The nanobody in this design run covers a largely helical face of FliS, a flagellar secretion chaperone from Hydrogenibacillus, along with a short stretch of loop. All structures and outcomes here are computed, so experiments might show different effects on binding.

The target sequence is: MYGGAMQYRMNQVLTAPPEELVLLLYDAAIKSGRQAVRAIAERDFAAANDRLIHMQEVLAALIRGLDLERPPARELYQLYDFMTRHLIAANLKKDAQNVQDVLALLEDLRETWAQAIRLARAEGAADRAAAPDDRRA

The starting nanobody is: EVQLQASGGGLVQPGGSLRLSCAASGITVSNYWNSWYRQAPGKQREVVATIFQKGFATYQDSVEGRFTISRDMAKNTVYLQMNSLKPEDTAVYFCNAVMIPRSDDDYWGQGTQVTVSS

Folding the sequences together gives this model.
Amino acid sequence: MYGGAMQYRMNQVLTAPPEELVLLLYDAAIKSGRQAVRAIAERDFAAANDRLIHMQEVLAALIRGLDLERPPARELYQLYDFMTRHLIAANLKKDAQNVQDVLALLEDLRETWAQAIRLARAEGAADRAAAPDDRRA
Amino acid sequence: EVQLQASGGGLVQPGGSLRLSCAASGITVSNYWNSWYRQAPGKQREVVATIFQKGFATYQDSVEGRFTISRDMAKNTVYLQMNSLKPEDTAVYFCNAVMIPRSDDDYWGQGTQVTVSS
Repeated sequence: MYGGAMQYRMNQVLTAPPEELVLLLYDAAIKSGRQAVRAIAERDFAAANDRLIHMQEVLAALIRGLDLERPPARELYQLYDFMTRHLIAANLKKDAQNVQDVLALLEDLRETWAQAIRLARAEGAADRAAAPDDRRA
Repeated sequence: EVQLQASGGGLVQPGGSLRLSCAASGITVSNYWNSWYRQAPGKQREVVATIFQKGFATYQDSVEGRFTISRDMAKNTVYLQMNSLKPEDTAVYFCNAVMIPRSDDDYWGQGTQVTVSS
């Protein structure tokens, strides 16, 4: 059983559309990573540890959500596993650079995912435009 | 009507190099995650390298530092540069394109044989 805050996020995330779910998880990990970098700079290593563990928990949730029979789950698994191992090393060394490297990857992933959602929505809007829809302005 | 054409395989001695090409039609490669997979005889197909939309790339541990995935947007083509080849790299190589976030369909090229033999 996850902690209370993580349980609440998981329940909220499970009721969101699947593509928005992934964006929420990326945003949570990015926020925690930025907080960890600040904590390391301030030598607040208890806070850094807490934020880095939260990032790992978010990555674990992303991994658990993968259906490995469906692409691109295998590629995502390798990437999430790489990030998890990199964050563990960052926490052992209290190395902000390793956290920043993972942050850059998460931000690129988030942008990639958001762009894919925009393309899918444009395709869906084209489908709806082909069908009658008389909603008044 | 989506077509991925993989080519560039061959026979090479250990330490040699090959460049695989995956020419795409019916899709724009930059809208997809593009991967190279390989399958050795009697083994499961495995992902070797992936290039993401923004150009970040991931590699299987056994090939990192030796292989480079890249793409040419003008030619709509994905490449795998394979250097310092080893007999363990012998496999049929396949290119793959998948659209995020919902990917019930991915696209596969025909296999191209790479044989590394002393």

Numbering runs sequentially along each chain, without an antibody scheme. Edited residues belong to the binder, and each trial is compared with the current lead, the best design so far. The first lead is the starting design, which has no reliable placement on FliS.

What comes of valine in place of Lys54 in CDR2, together with methionine in place of Ser103 in CDR3? Neither old residue has known partners. The pair is predicted to be damaging. The binder remains unplaced, and the two effects cannot be separated.

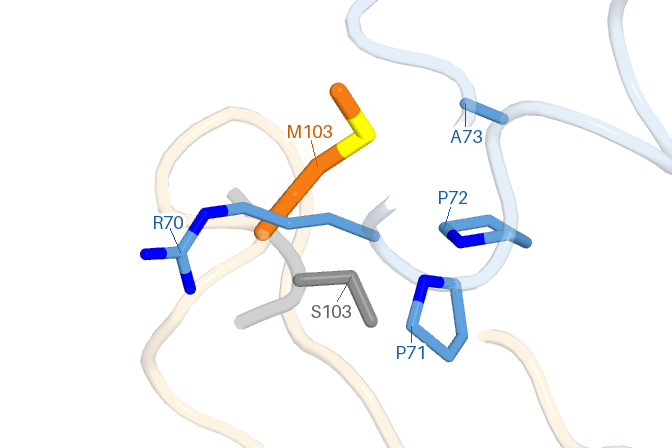
Methionine in place of Ser103 near target Arg70, Pro71, Pro72 and Ala73, with the old side chain gray, the new one orange and the target's residues blue. The close-ups each come from a single predicted structure, whose polar contacts are dashed; the description keeps to bonds found in a majority of the models.

How does isoleucine fare in place of Thr50, a CDR2 residue with no assignable contacts yet? This edit is predicted to be damaging. It trades a hydroxyl for a larger, nonpolar group, but with the pose still uncertain, contacts offer no explanation.

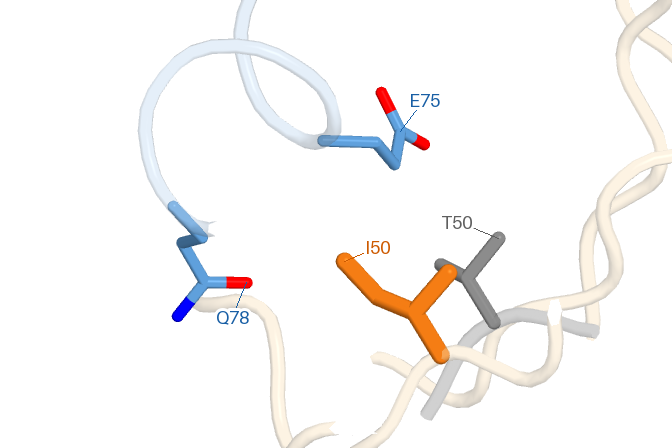
Isoleucine in place of Thr50, with target Glu75 and Gln78.

What about valine in place of Phe56, also in CDR2 and without known partners? Losing the ring is predicted to be tolerated. Neither version docks convincingly, so this says little about the position, and the current lead stays.

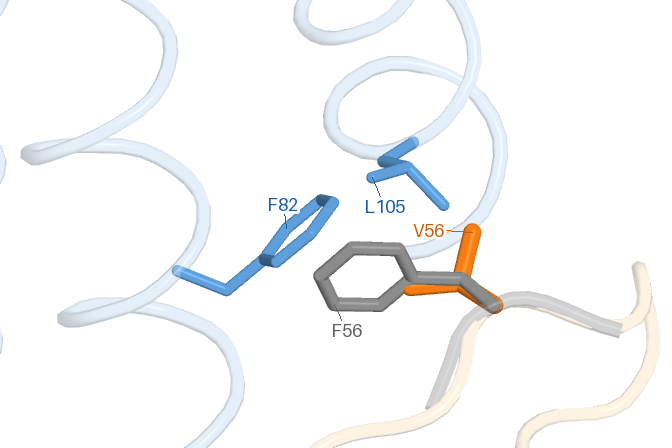
Valine in place of Phe56 near target Phe82 and Leu105, with the old binder laid onto the new pose.

Can histidine serve in place of Trp33 in CDR1, whose contacts are so far undefined? The smaller, more polar ring is predicted to be damaging. No dependable interface emerges to show why.

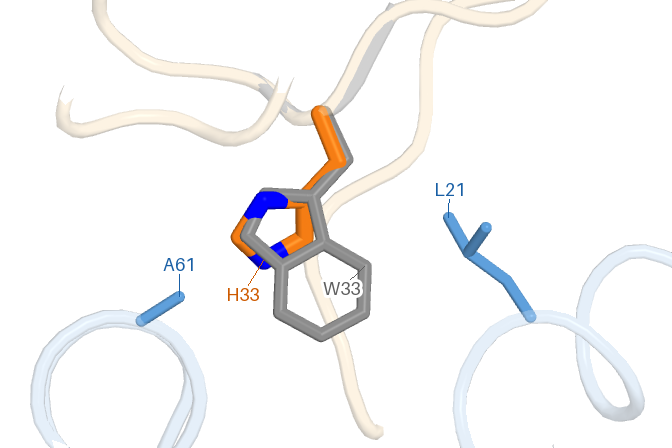
Histidine in place of Trp33 near target Leu21 and Ala61, with the old binder laid onto the new pose.

What follows from alanine in place of Thr58 in CDR2 and leucine in place of Ile100 in CDR3? Neither old residue can yet be matched to a partner. Together the edits are predicted to be damaging. The pose stays unresolved, and neither edit can be singled out.

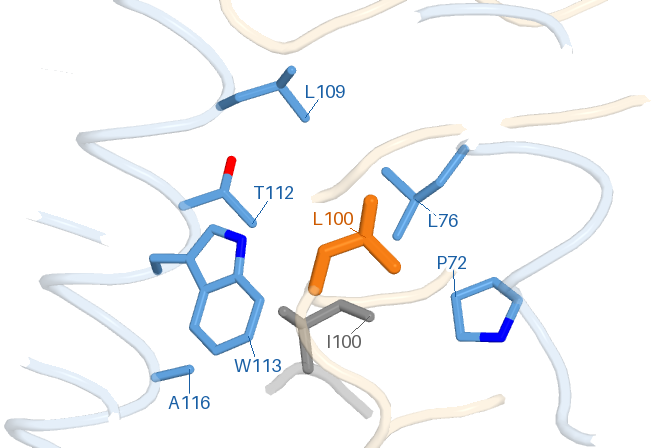
Leucine in place of Ile100, with target Pro72, Leu76, Leu109, Thr112, Trp113 and Ala116.

What does arginine do in place of Met99, a CDR3 residue with no established contacts? It is predicted to be advantageous, and this design becomes the current lead. The binder now has a definite placement, yet Arg99 makes no consistent contact with FliS. The benefit may be indirect, perhaps through the loop's shape, but the contacts do not explain it.

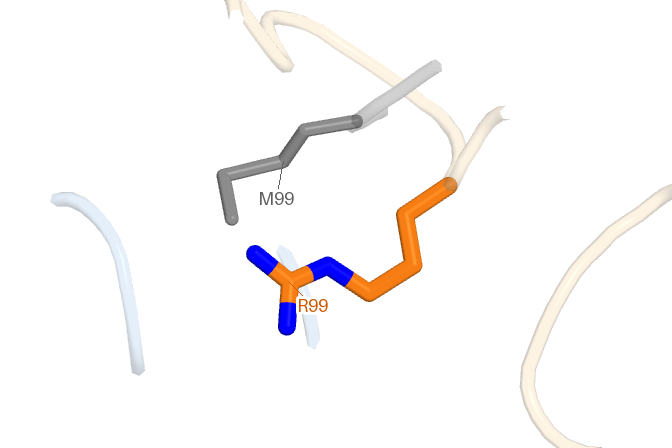
Arginine in place of Met99, with no target residue close enough to draw.

How does leucine in place of Ile100 behave on its own? In the current lead, the isoleucine rests against target Pro72, Thr112 and Trp113. The swap is predicted to be tolerated, and is not carried forward. Leucine keeps those partners and adds target Leu76, while binder Thr50 gains a hydrogen bond to target Gln78. Either similarly sized nonpolar side chain seems to fit.

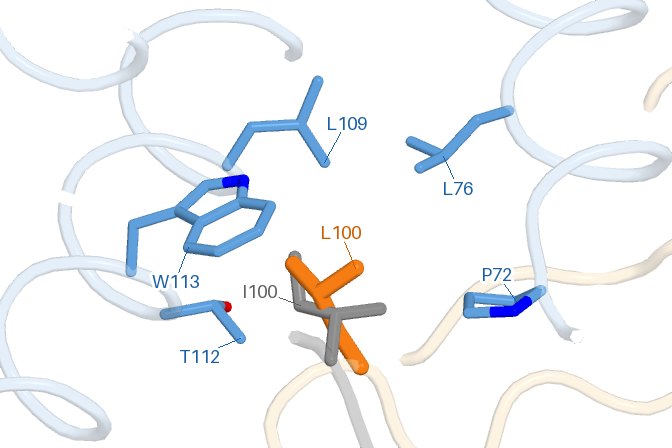
Leucine in place of Ile100, with target Pro72, Leu76, Leu109, Thr112 and Trp113.

Could tyrosine work in place of Trp33? The tryptophan now lies against target Pro72, Glu75, Leu76 and Leu109. The prediction is that this edit is severely damaging. The binder loses its clear placement, perhaps because a single ring cannot cover this mostly nonpolar patch as tryptophan's fused rings do.

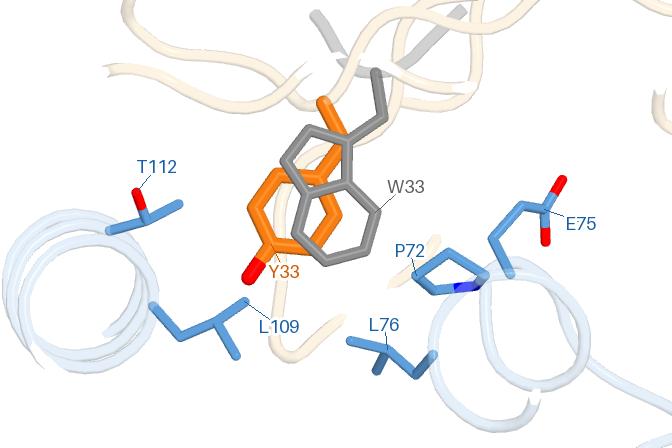
Tyrosine in place of Trp33, with target Pro72, Glu75, Leu76, Leu109 and Thr112.

What about lysine in place of Trp33, amid those same target residues? It is predicted to be highly damaging, and the pose becomes uncertain. A positive charge could in principle pair with target Glu75, but the results with histidine, tyrosine and lysine all suggest that this position needs a broad nonpolar surface.

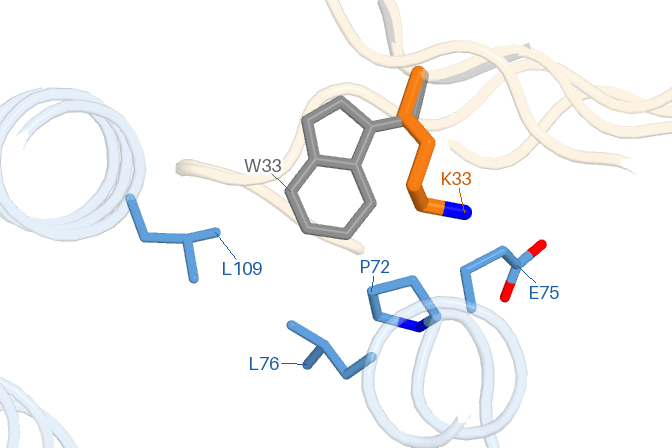
Lysine in place of Trp33 near target Pro72, Glu75, Leu76 and Leu109, with the variant laid onto the earlier design's pose.

What happens with arginine in place of Lys54 and valine in place of Ile100? The lysine forms a salt bridge with target Asp108, and the isoleucine meets target Pro72, Thr112 and Trp113. Though conservative, the combination is predicted to be damaging. No trustworthy pose remains. Arginine's different geometry or valine's shorter reach could be responsible.

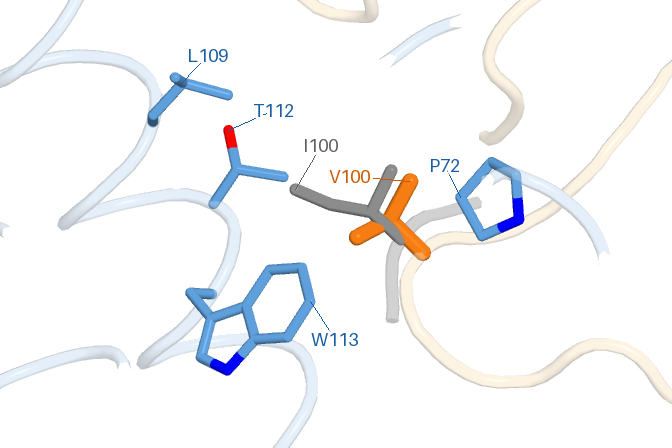
Valine in place of Ile100, with target Pro72, Leu109, Thr112 and Trp113.

How does the binder respond to glutamate in place of Ser35 in CDR1 and alanine in place of Pro101 in CDR3? The serine hydrogen-bonds to target Glu75, while the proline touches target Trp113 and Ala116. These edits are predicted to be very damaging, leaving the placement in doubt. The new glutamate may repel target Glu75, and alanine may loosen the loop, though neither is tested alone.

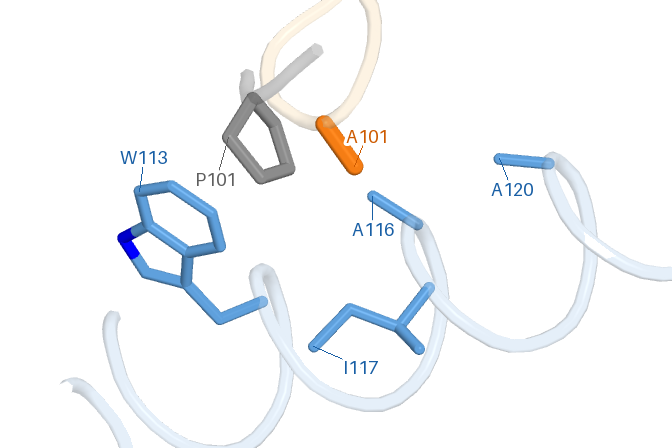
Alanine in place of Pro101, with target Trp113, Ala116, Ile117 and Ala120.

What results from tryptophan in place of Ile100 and glycine in place of Arg102? The isoleucine sits by target Pro72, Thr112 and Trp113, and the arginine forms a salt bridge with target Glu19. This CDR3 pair is predicted to be strongly damaging. The model no longer settles on an interface. Tryptophan may be too bulky, while glycine removes a charge and adds flexibility, so either could contribute.

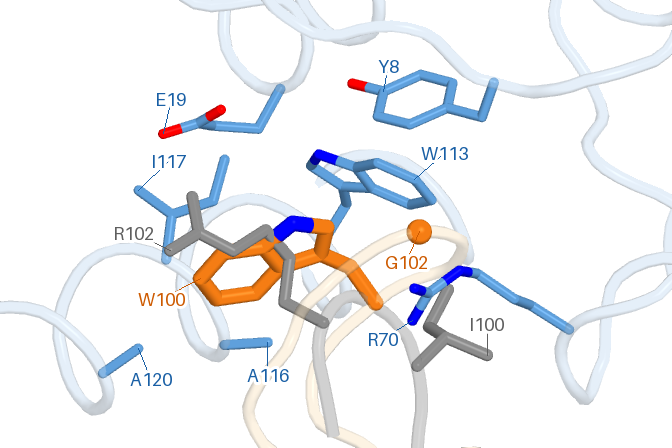
Tryptophan in place of Ile100 and glycine in place of Arg102, with target residues including Glu19, Trp113, Ala116 and Ile117.

What do tyrosine in place of Phe52 and leucine in place of Thr58 do to CDR2? Both old residues touch target Leu79, and the threonine also hydrogen-bonds to target Gln78. The pair is predicted to be highly advantageous, and both edits enter the current lead.

Tyr52 keeps the Leu79 contact, leans against target Glu75 and hydrogen-bonds to its backbone. Leu58 gives up the threonine's hydrogen bond but nestles against target Gln78, Leu79 and Phe82. In the framework, binder Tyr37 stops packing against target Glu75, and binder Val47 leaves target Arg74. A polar anchor and better nonpolar coverage plausibly outweigh these losses, though this trial cannot divide the credit.

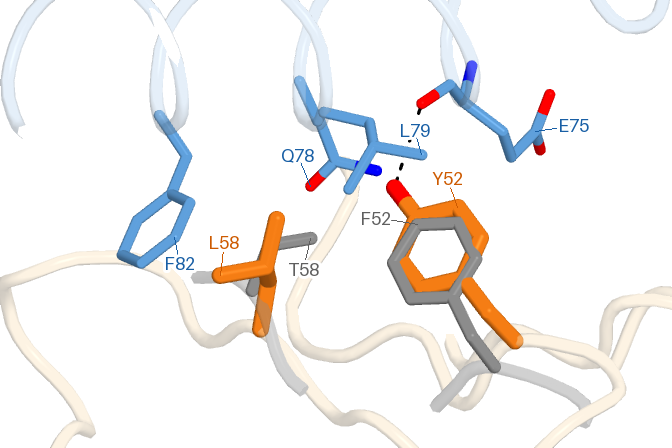
Tyrosine in place of Phe52 and leucine in place of Thr58, with target Glu75, Gln78, Leu79 and Phe82.

How does leucine fare in place of Pro101, which touches target Trp113 and Ala116? This edit is predicted to be advantageous and joins the current lead. Leu101 contacts target Glu19, Ala116 and Ile117. Binder Ile100 gains target Ala116 while leaving Pro72 and Thr112, and binder Arg102 gains a salt bridge to target Glu123. The longer side chain and freer backbone probably let CDR3 settle further along the helix.

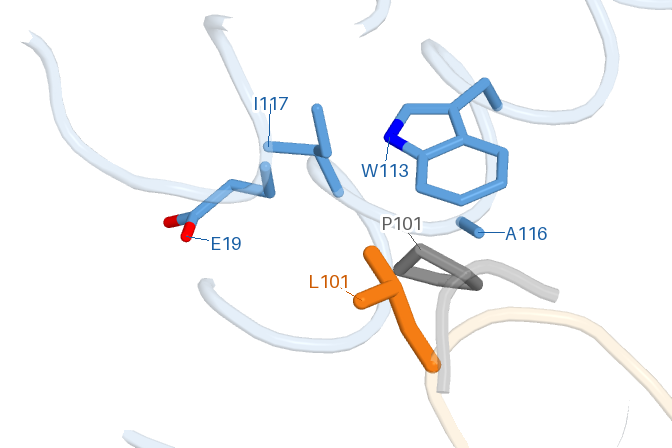
Leucine in place of Pro101, with target Glu19, Trp113, Ala116 and Ile117.

What happens with phenylalanine back in place of Tyr52? The tyrosine touches target Glu75 and Leu79 and hydrogen-bonds to the Glu75 backbone. Removing its hydroxyl is predicted to be severely damaging. Phenylalanine retains only the Leu79 contact. Since binder Leu58 is still present, this isolates the hydroxyl and suggests that its hydrogen bond supplied much of the earlier pair's gain.

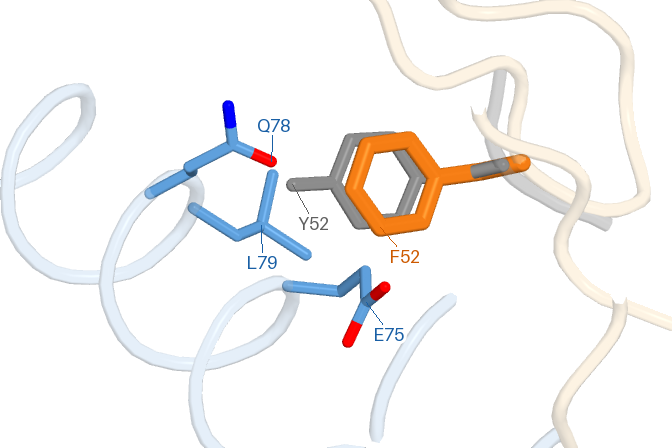
Phenylalanine in place of Tyr52, with target Glu75, Gln78 and Leu79.

Does aspartate in place of Asn31 matter, at a CDR1 position with no lasting target contact? The added charge is predicted to be tolerated, and the current lead is unchanged. Aspartate also stays clear of FliS, which probably explains the neutral result, although binder Leu101 picks up target Trp113.

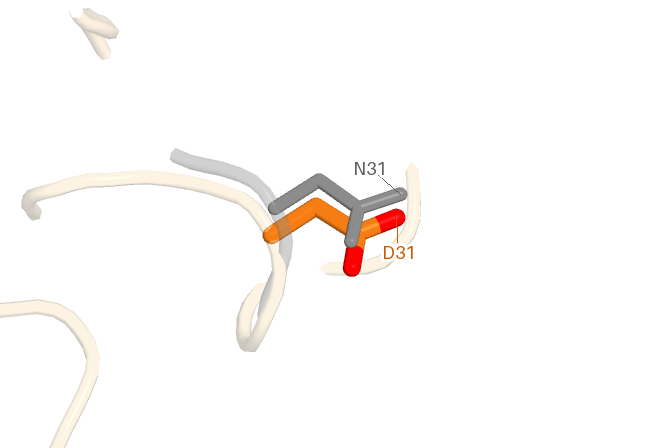
Aspartate in place of Asn31, with no target residue close enough to draw.

And aspartate in place of Asn96, a CDR3 residue that only grazes target Glu75? Here the prediction is that the edit is damaging. The new carboxylate sits close to that of Glu75, so repulsion between like charges is the likely cause.

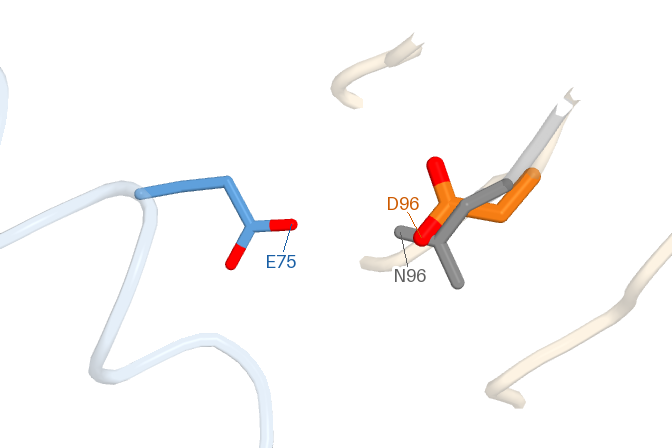
Aspartate in place of Asn96, with target Glu75.

Can threonine stand in place of Tyr52, which meets target Leu79 and bonds to the backbone of target Glu75? It is predicted to be very damaging, and the binder loses its defined pose. Threonine has a hydroxyl but is much shorter. Taken with phenylalanine, this suggests that the position needs both the hydroxyl and the ring that holds it within reach.

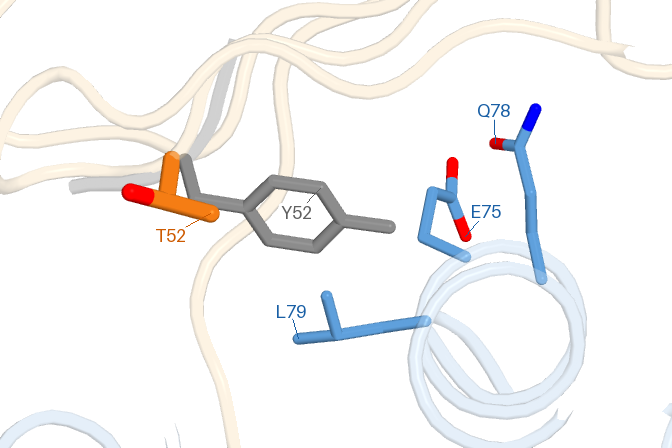
Threonine in place of Tyr52, with target Glu75, Gln78 and Leu79.

The best design overall carries Tyr52, Leu58, Arg99 and Leu101. It is predicted to be far better than the start, with a confidently modelled interface.

Its sequence is: EVQLQASGGGLVQPGGSLRLSCAASGITVSNYWNSWYRQAPGKQREVVATIYQKGFALYQDSVEGRFTISRDMAKNTVYLQMNSLKPEDTAVYFCNAVRILRSDDDYWGQGTQVTVSS

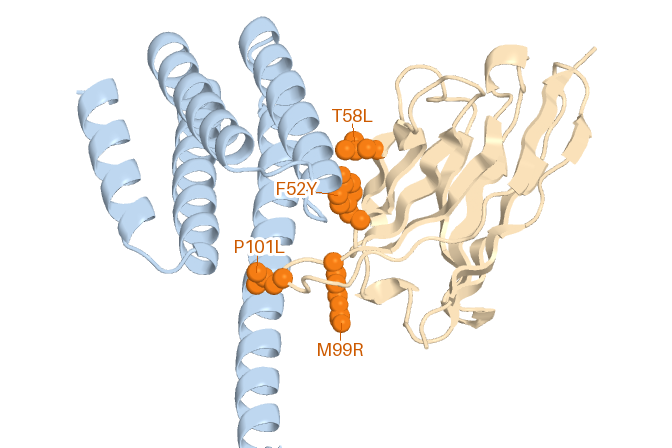
The final complex, with FliS pale blue, the binder pale orange and the side chains that differ from the start as orange spheres.

So what does FliS want from a binder? The predictions favor two aromatic anchors: tryptophan at binder position 33, over target Pro72, Glu75, Leu76 and Leu109, and tyrosine at 52, bonding to the target Glu75 backbone. Binder Phe56 and Leu58 cover the nonpolar patch around target Leu79 and Phe82, though their individual worth is less certain. In CDR3, the predictions favor medium-sized nonpolar side chains at 100 and 101, facing target Trp113, Ala116 and Ile117, and arginine at 99 for reasons that remain unclear.

Modelled polar contacts complete the interface: binder Tyr37 and Thr50 hydrogen-bond to target Glu75 and Gln78, and binder Lys54 and Arg102 pair with target Asp108 and Glu123, respectively. The predictions argue against shrinking the side chain at 33, losing either the ring or the hydroxyl at 52, and bringing negative charge close to target Glu75.